Designing a minibinder against a peptidylprolyl isomerase

The binder covers a patch of strands and loops on a peptidylprolyl isomerase from Pedobacter frigoris, along with a greasy helix near the target's N-terminus. The patch mixes nonpolar side chains with arginines and aspartates.

The target sequence is MDLKKAGLFAILIMALEGCIQTGYEDVSKNPIIRYVADNNGDTAIATIEMLSPATFKGVLEIRYRGAYKDSGDIRGVVRGDTMIGDYNFQHYGLPKWNRNPLALLKRGDRLIMGEGMVMYTVGIPHYNPNTPIDYDESKRFVFFKDTISAK

The starting binder, 92 residues long, is MDSKNLTPEELKEALEYFLENKPDGDYDPNDPDDDSDYDSTQLGKSFVPVDGEEYYVELFYVKDLSSEDDDYYLYLFVYDSDGELHIYRKKL

The two are predicted to dock like this:
């Protein structure tokens, strides 16, 4: 019997039994930065906590023209000037949760939200690793630090 | 509050298993035939340190709905410190 297979089954059993404690511990002293963006009448607000030099989490709200809004959480890793991970959100205020991959490019004090080819693995969306992510500012959200809201 | 979320410690154990064993190898995200019917349930997500490197991991319990057999899998989605996505799976 493979002991490591037994360990993996034990993880699965605990999850199915529902006895596992919730939550992820966090160090609340991490830097938190608020960003705002405008893109052709759409607006976005991101509040990003840098958990370490290599990891982040936060919230992202995108307000489309009129009353349509996406809101949810973001998280992922940092590689050089790129932040990449996922965005889990409620679309247009509906109770169903949706998911998109997320990419942000650091450029000075700005973050550019990328657009990439999305693929699905077992229904979970992610970027195609062989296709570059497009960071052309002319059609993307460009986030600037919101120093007024931080006060 | 999800009553089925794994702790960071449990997710670290899963990551160490997959890094060490590579049970079904890296799943190729460029495979165009991954539009089958699946029922995927997230068991947890966390930032996990292993050997001084920090990973962002998600673990999924996956049922293949297009199979007449009881085919269940664990899928682990891993962003490494280079920002590369690795997808591991293990048939149960």
């Amino acid at each position: 019997m493979d002991l490591k297979k037994a360990g993996l089954f034990a993880i699965l059993i605990m999850a199915l039994e529902g006895c596992i404690q919730t939550g992820y511990e966090d160090v609340s002293k991490n830097p938190i930065i608020r960003y705002v963006a405008d893109n052709n009448g759409d607006t976005a607000i991101a509040t990003i906590e840098m958990l370490s030099p290599a990891t982040f989490k936060g919230v992202l709200e995108i307000r489309y023209r009129g009353a349509y809004k996406d809101s949810g959480d973001i998280r992922g890793v940092v590689r050089g000037d790129t932040m990449i991970g996922d965005y889990n959100f409620q679309h247009y205020g509906l109770p169903k949760w949706n998911r998109n991959p997320l990419a942000l490019l650091k450029r000075g004090d700005r973050l550019i939200m990328g657009e990439g080819m999305v693929m699905y693995t077992v229904g979970i969306p992610h970027y195609n690793p062989n296709t570059p992510i497009d960071y052309d500012e002319s059609k993307r959200f460009v986030f600037f630090k919101d120093t007024i809201s931080a006060k | 509050m999800d009553s089925k979320n794994l702790t960071p410690e449990e997710l670290k154990e899963a990551l160490e298993y997959f890094l060490e064993n590579k049970p079904d190898g890296d799943y190729d995200p460029n495979d165009p035939d991954d539009d089958s019917d699946y029922d995927s349930t997230q068991l947890g997500k966390s930032f996990v340190p292993v050997d001084g490197e920090e990973y962002y991991v998600e673990l999924f319990y996956v049922k293949d709905l297009s199979s007449e057999d009881d085919d269940y899998y664990l899928y682990l989605f891993v962003y490494d410190s280079d920002g590369e996505l690795h997808i591991y799976r293990k048939k149960l």

Every structure and binding outcome here comes from computation, and none from measurement. Each round mutates the working design, the best so far, and is compared with it. Mutated residues are the binder's, and the partners they touch are the target's.

Round 1. S3L changes a loop serine that grazes the target's Gly18, Cys19 and Ile20. Under S3L, the predicted affinity does not move appreciably. Leu3 finds no lasting partner, and the binder settles differently, losing contacts with the target's Ile11, Ala15 and Gln21. These seem to matter little, and the working design is unchanged.

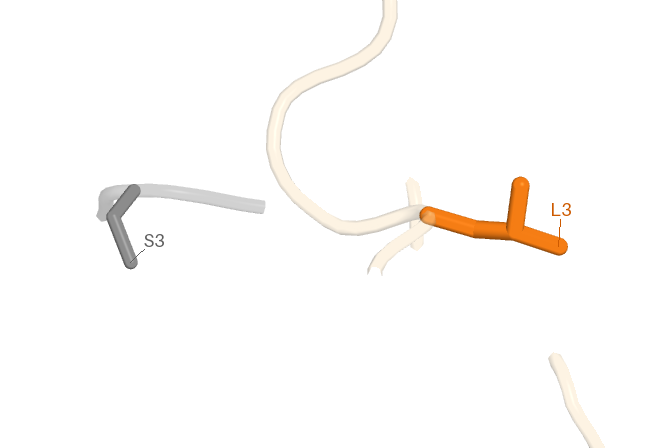
S3L, with the old binder overlaid on the new pose and the old side chain gray, the new one orange and no target residue (blue in close-ups) near enough to draw. The close-ups each come from a single predicted structure, whose polar contacts are dashed; a bond that most other predictions lack is treated as absent in the text.

Round 2. E84N replaces a strand 4 glutamate that forms a salt bridge with the target's Arg79. Per the model, E84N probably leaves recognition of the target intact. Asn84 has no persistent contact, so the bridge appears dispensable, perhaps because water competes for these charges. The mutation is not kept.

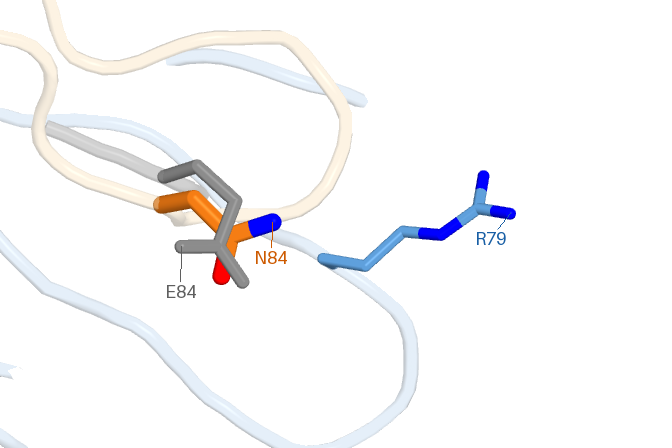
E84N beside the target's Arg79.

Round 3. L92K changes the C-terminal leucine, which rests against Leu12 in the target's helix. Modeling suggests that, upon L92K, the binder loses affinity. Lys92 does not engage the target, and the binder repositions. The target's Ile11, Ala15 and Gln21 lose contacts, as they did harmlessly in round 1, so the likelier cost is swapping a greasy partner of Leu12 for a charge. Leu92 stays.

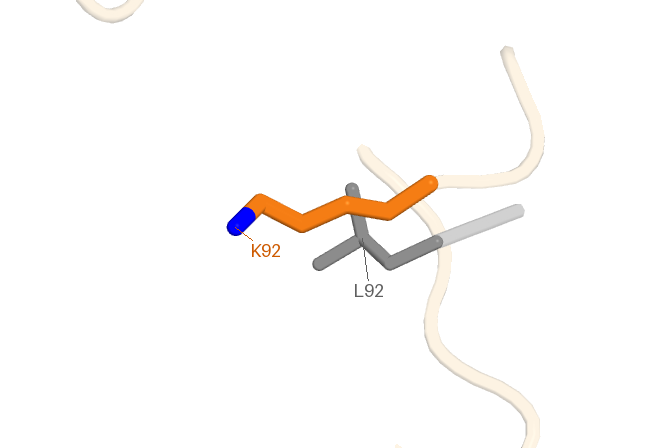
L92K, with the old binder overlaid on the new pose and no target residue within drawing range.

Round 4. Y79W enlarges a strand 3 tyrosine lying against the target's Val77, Ile84 and Gly85. Under Y79W, the computed affinity falls sharply. Of those partners, Trp79 keeps only Ile84, and a new salt bridge from binder Lys45 to target Asp86 does not compensate. The indole is probably too bulky for this site, and Tyr79 stays.

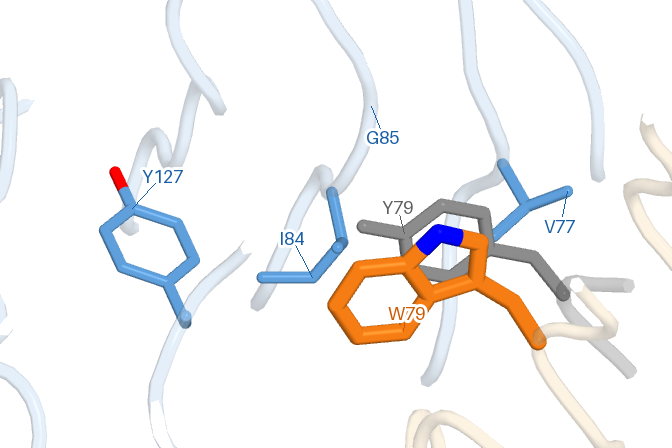
Y79W with the target's Val77, Ile84, Gly85 and Tyr127.

Round 5. D31E/F47N changes a loop aspartate that brushes the target's Met119 and a strand 1 phenylalanine touching Leu51, Thr55 and Gly76. Per the model, the pair probably enhances recognition of the target. Glu31 still only brushes Met119. Asn47 keeps Leu51 and Thr55 and hydrogen-bonds to Arg75 and the Gly76 backbone, which a phenyl ring cannot do. That is a plausible source of the gain, though neither mutation is tested alone. Both enter the working design.

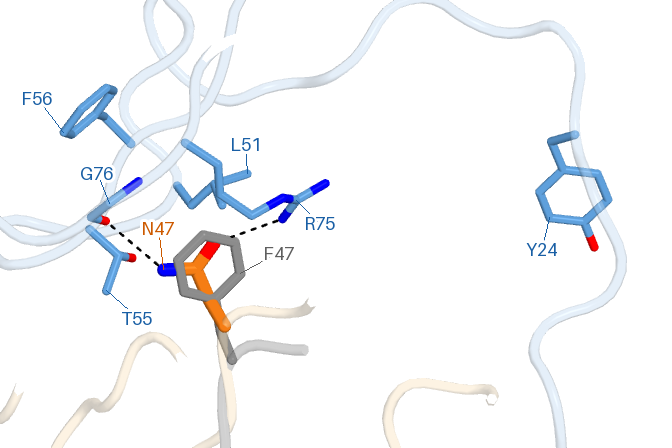
F47N with the target's Leu51, Thr55, Arg75 and Gly76.

Round 6. F77H alters a strand 3 phenylalanine seated against the target's Thr121, Ile124 and His126. Modeling suggests that, upon F77H, the binder loses much of its affinity. The complex cannot be predicted reliably, so the new contacts are unknown. A smaller, more polar ring may be unable to replace the nonpolar packing, and Phe77 stays.

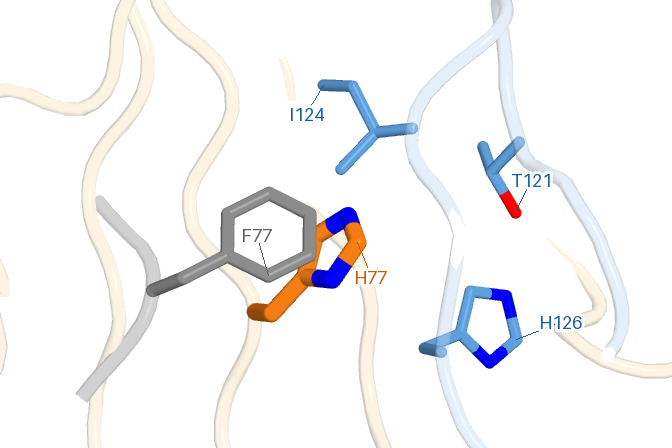
F77H with the target's Thr121, Ile124 and His126.

Round 7. E58T replaces a strand 2 glutamate that pairs with the target's Arg99 but also lies near the negatively charged Asp86. Under E58T, the predicted affinity moves upward. Thr58 lies against Arg99 and hydrogen-bonds to it, while binder Gln42 and Lys45 gain hydrogen bonds to target Arg99 and Asn88, respectively. A neutral hydroxyl likely keeps the arginine engaged without repelling Asp86. E58T joins the working design.

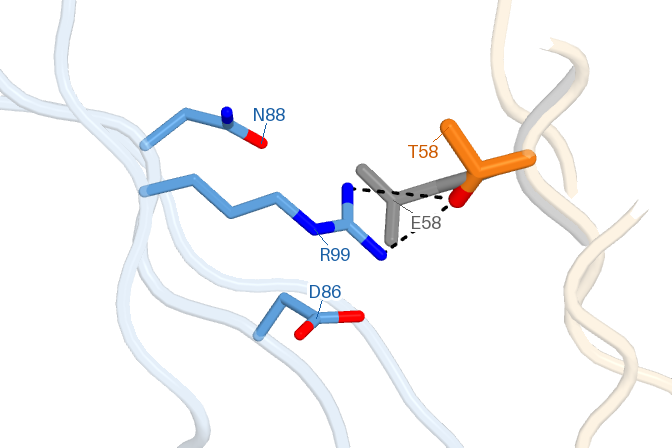
E58T with the target's Asp86, Asn88 and Arg99.

Round 8. S40T/V48I changes two strand 1 residues: Ser40 hydrogen-bonds to the target's Val122 backbone and touches Ile124, while Val48 has no regular partner. Per the model, the pair probably leaves recognition much as it was. Thr40 reproduces the serine's contacts, presumably because it too carries a hydroxyl, and Ile48 remains unengaged. Neither is kept.

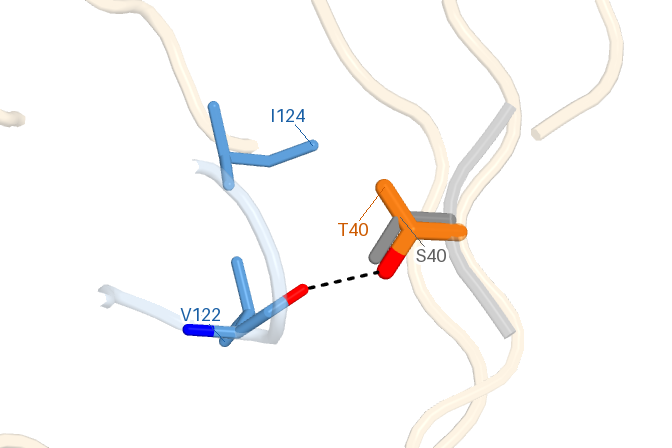
S40T with the target's Val122 and Ile124.

Round 9. S3L returns on the current working design, where Ser3 has no stable partner. Modeling suggests that the binder retains its affinity. Leu3 merely skims the target's Trp97, probably too lightly to bury useful surface, and is not adopted.

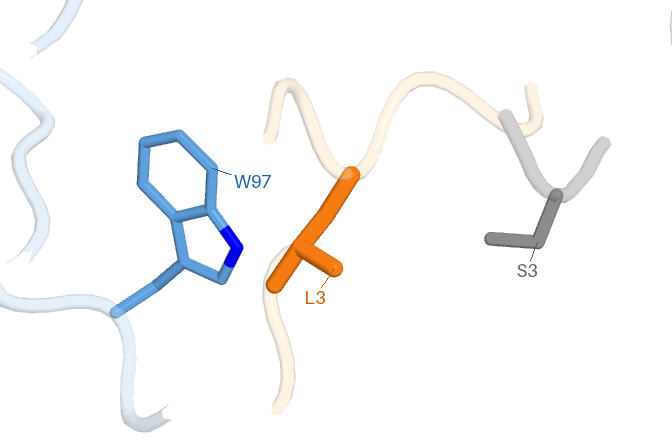
S3L near the target's Trp97, with the old binder overlaid on the new pose.

Round 10. S46D changes a strand 1 serine in glancing contact with the target's Arg75. Under S46D, the expected affinity hardly moves. Asp46 forms a salt bridge with Arg75, but the attraction may only repay the cost of stripping water from the charges. Ser46 stays.

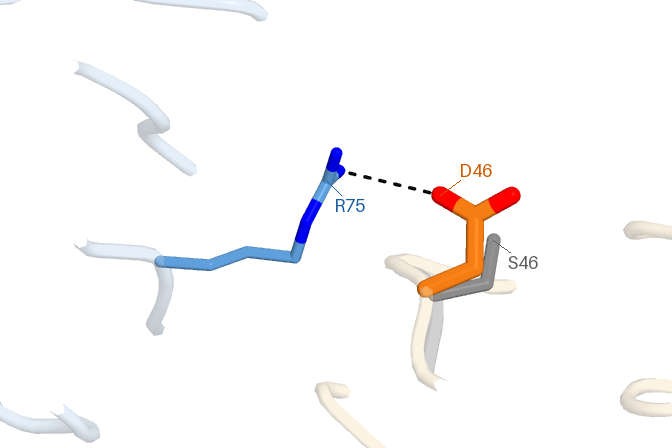
S46D beside the target's Arg75.

Round 11. Y75K replaces a strand 3 tyrosine lying across the target's Thr121 and Val122. Per the model, Y75K probably impairs recognition severely. Lys75 reaches Val122 but loses Thr121. A flexible, charged chain is likely a poor substitute for a broad ring on this uncharged surface, and Tyr75 stays.

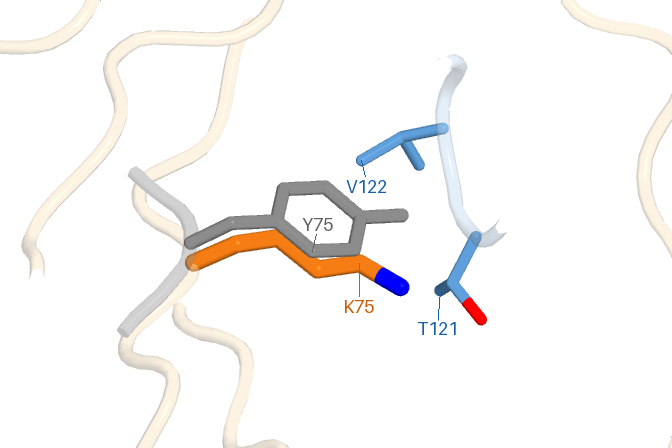
Y75K with the target's Thr121 and Val122.

Round 12. N47G/F77Y removes the asparagine side chain at the target's Leu51, Thr55, Arg75 and Gly76, and adds a hydroxyl to the ring touching Thr121 and Ile124. Modeling suggests that the binder loses affinity. Gly47 keeps only a faint contact with Arg75, whereas Tyr77 touches Ile124 and His126 and hydrogen-bonds to the Thr121 backbone. The missing asparagine contacts are the more obvious explanation, but the two effects cannot be separated. Both mutations are dropped.

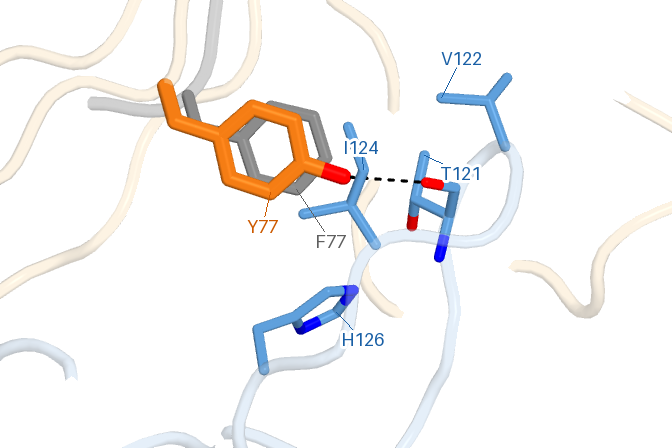
F77Y with the target's Thr121, Val122, Ile124 and His126.

Round 13. N30S/K45Y changes a loop asparagine hydrogen-bonded to the target's Asn130, and a strand 1 lysine that salt-bridges Asp73 and hydrogen-bonds to Asn88. Under this pair, the predicted affinity stays about level. Ser30 gives up Asn130 and touches Pro129, while Tyr45 hydrogen-bonds to Asp73 and leans on it and Asn88. The new contacts may roughly replace the old, and neither mutation is kept.

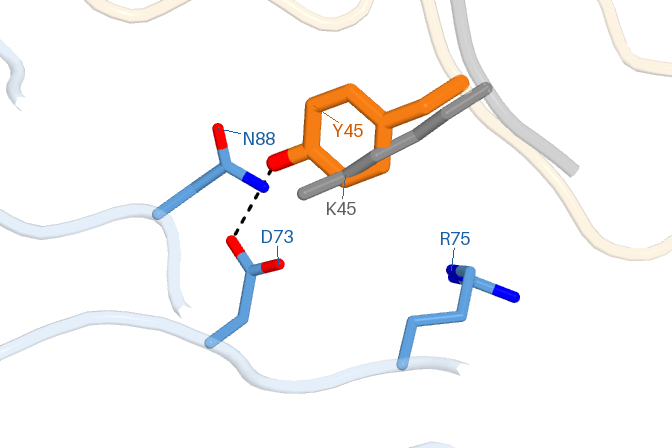
K45Y with the target's Asp73, Arg75 and Asn88.

Round 14. K45Y alone replaces the lysine that engages the target's Asp73 and Asn88. Per the model, it probably leaves recognition intact. Tyr45 makes the same contacts as in round 13, suggesting that this site needs no positive charge and that N30S also had little effect. Lys45 stays.

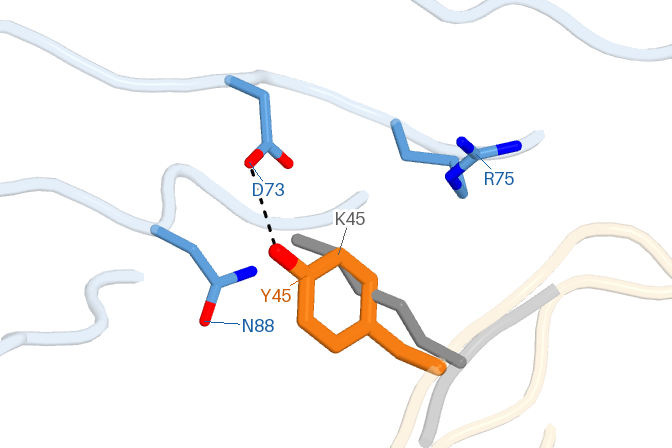
K45Y as a single mutation, with the target's Asp73, Arg75 and Asn88.

Round 15. Y27F/S81A removes hydroxyls from two loop residues: Tyr27 touches the target's Thr121, and Ser81 grazes Val78 and Arg79. Modeling suggests that the binder keeps about the same affinity. Phe27 and Ala81 preserve those contacts, so neither hydroxyl seems important. The pair is not adopted.

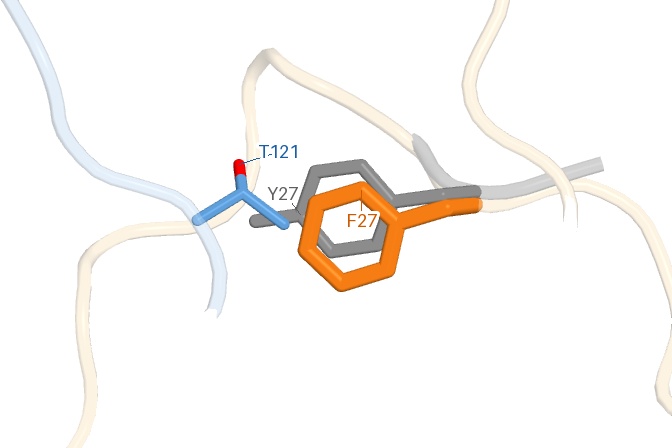
Y27F beside the target's Thr121.

Round 16. D82E lengthens a loop aspartate that lies against the target's Arg79 and forms a salt bridge with it. Under D82E, the computed affinity is essentially unchanged. Glu82 does the same job, probably because a loop and a flexible arginine can absorb the extra length. Asp82 stays.

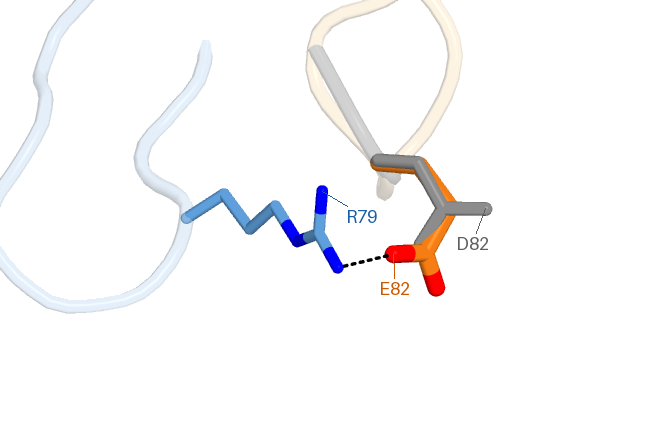
D82E beside the target's Arg79.

Round 17. K45Y/P49K changes the lysine at the target's Asp73 and Asn88, together with a strand 1 proline that has no consistent partner. Per the model, the pair probably leaves recognition about the same. Tyr45 behaves as before, and Lys49 stays unengaged. Binder Glu54 gains hydrogen bonds to the target's Ser52 and Thr55, without evident benefit. Neither mutation is kept.

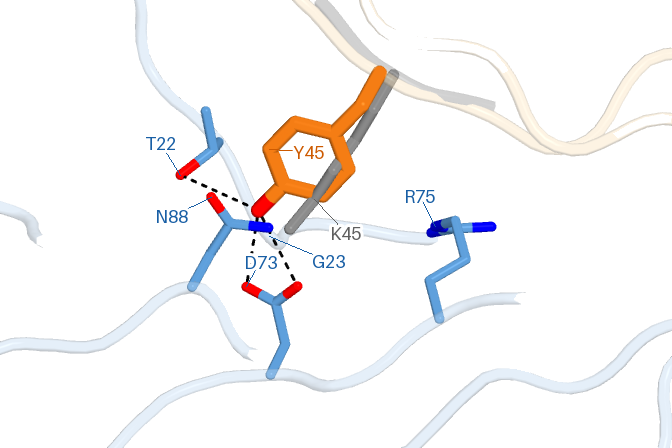
K45Y with the target's Thr22, Gly23, Asp73, Arg75 and Asn88.

The best design overall is the one from round 7, carrying D31E/F47N/E58T. It is predicted to bind better than the starting design, with a confidently modeled interface.

Its sequence is MDSKNLTPEELKEALEYFLENKPDGDYDPNEPDDDSDYDSTQLGKSNVPVDGEEYYVTLFYVKDLSSEDDDYYLYLFVYDSDGELHIYRKKL

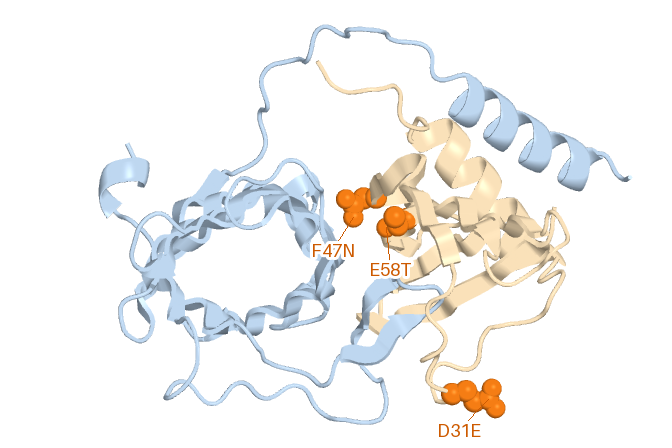
The whole final complex, with the target pale blue, the binder pale orange and the side chains that differ from the start as orange spheres.

For this target, the predictions favor a row of aromatic rings on the binder's strand 3: Tyr75 over the target's Thr121 and Val122, Phe77 against Thr121 and Ile124, and Tyr79 against Val77, Ile84 and Gly85. They also favor a nonpolar Leu92 at the target's Leu12. Lysine at binder position 75 or 92, histidine at 77 and tryptophan at 79 are the substitutions to avoid.

Near the target's charges, the predictions favor small, neutral hydrogen-bonding groups. Binder Thr58 engages Arg99 without placing an acid beside Asp86. Binder Asn47 reaches Arg75 and the Gly76 backbone, although that position was only ever changed alongside another. Binder position 45 accepts lysine or tyrosine at Asp73. Adding a salt bridge from position 46 or removing one from position 84 makes little predicted difference, so ring fit and the absence of charge repulsion appear to matter more than extra ion pairs.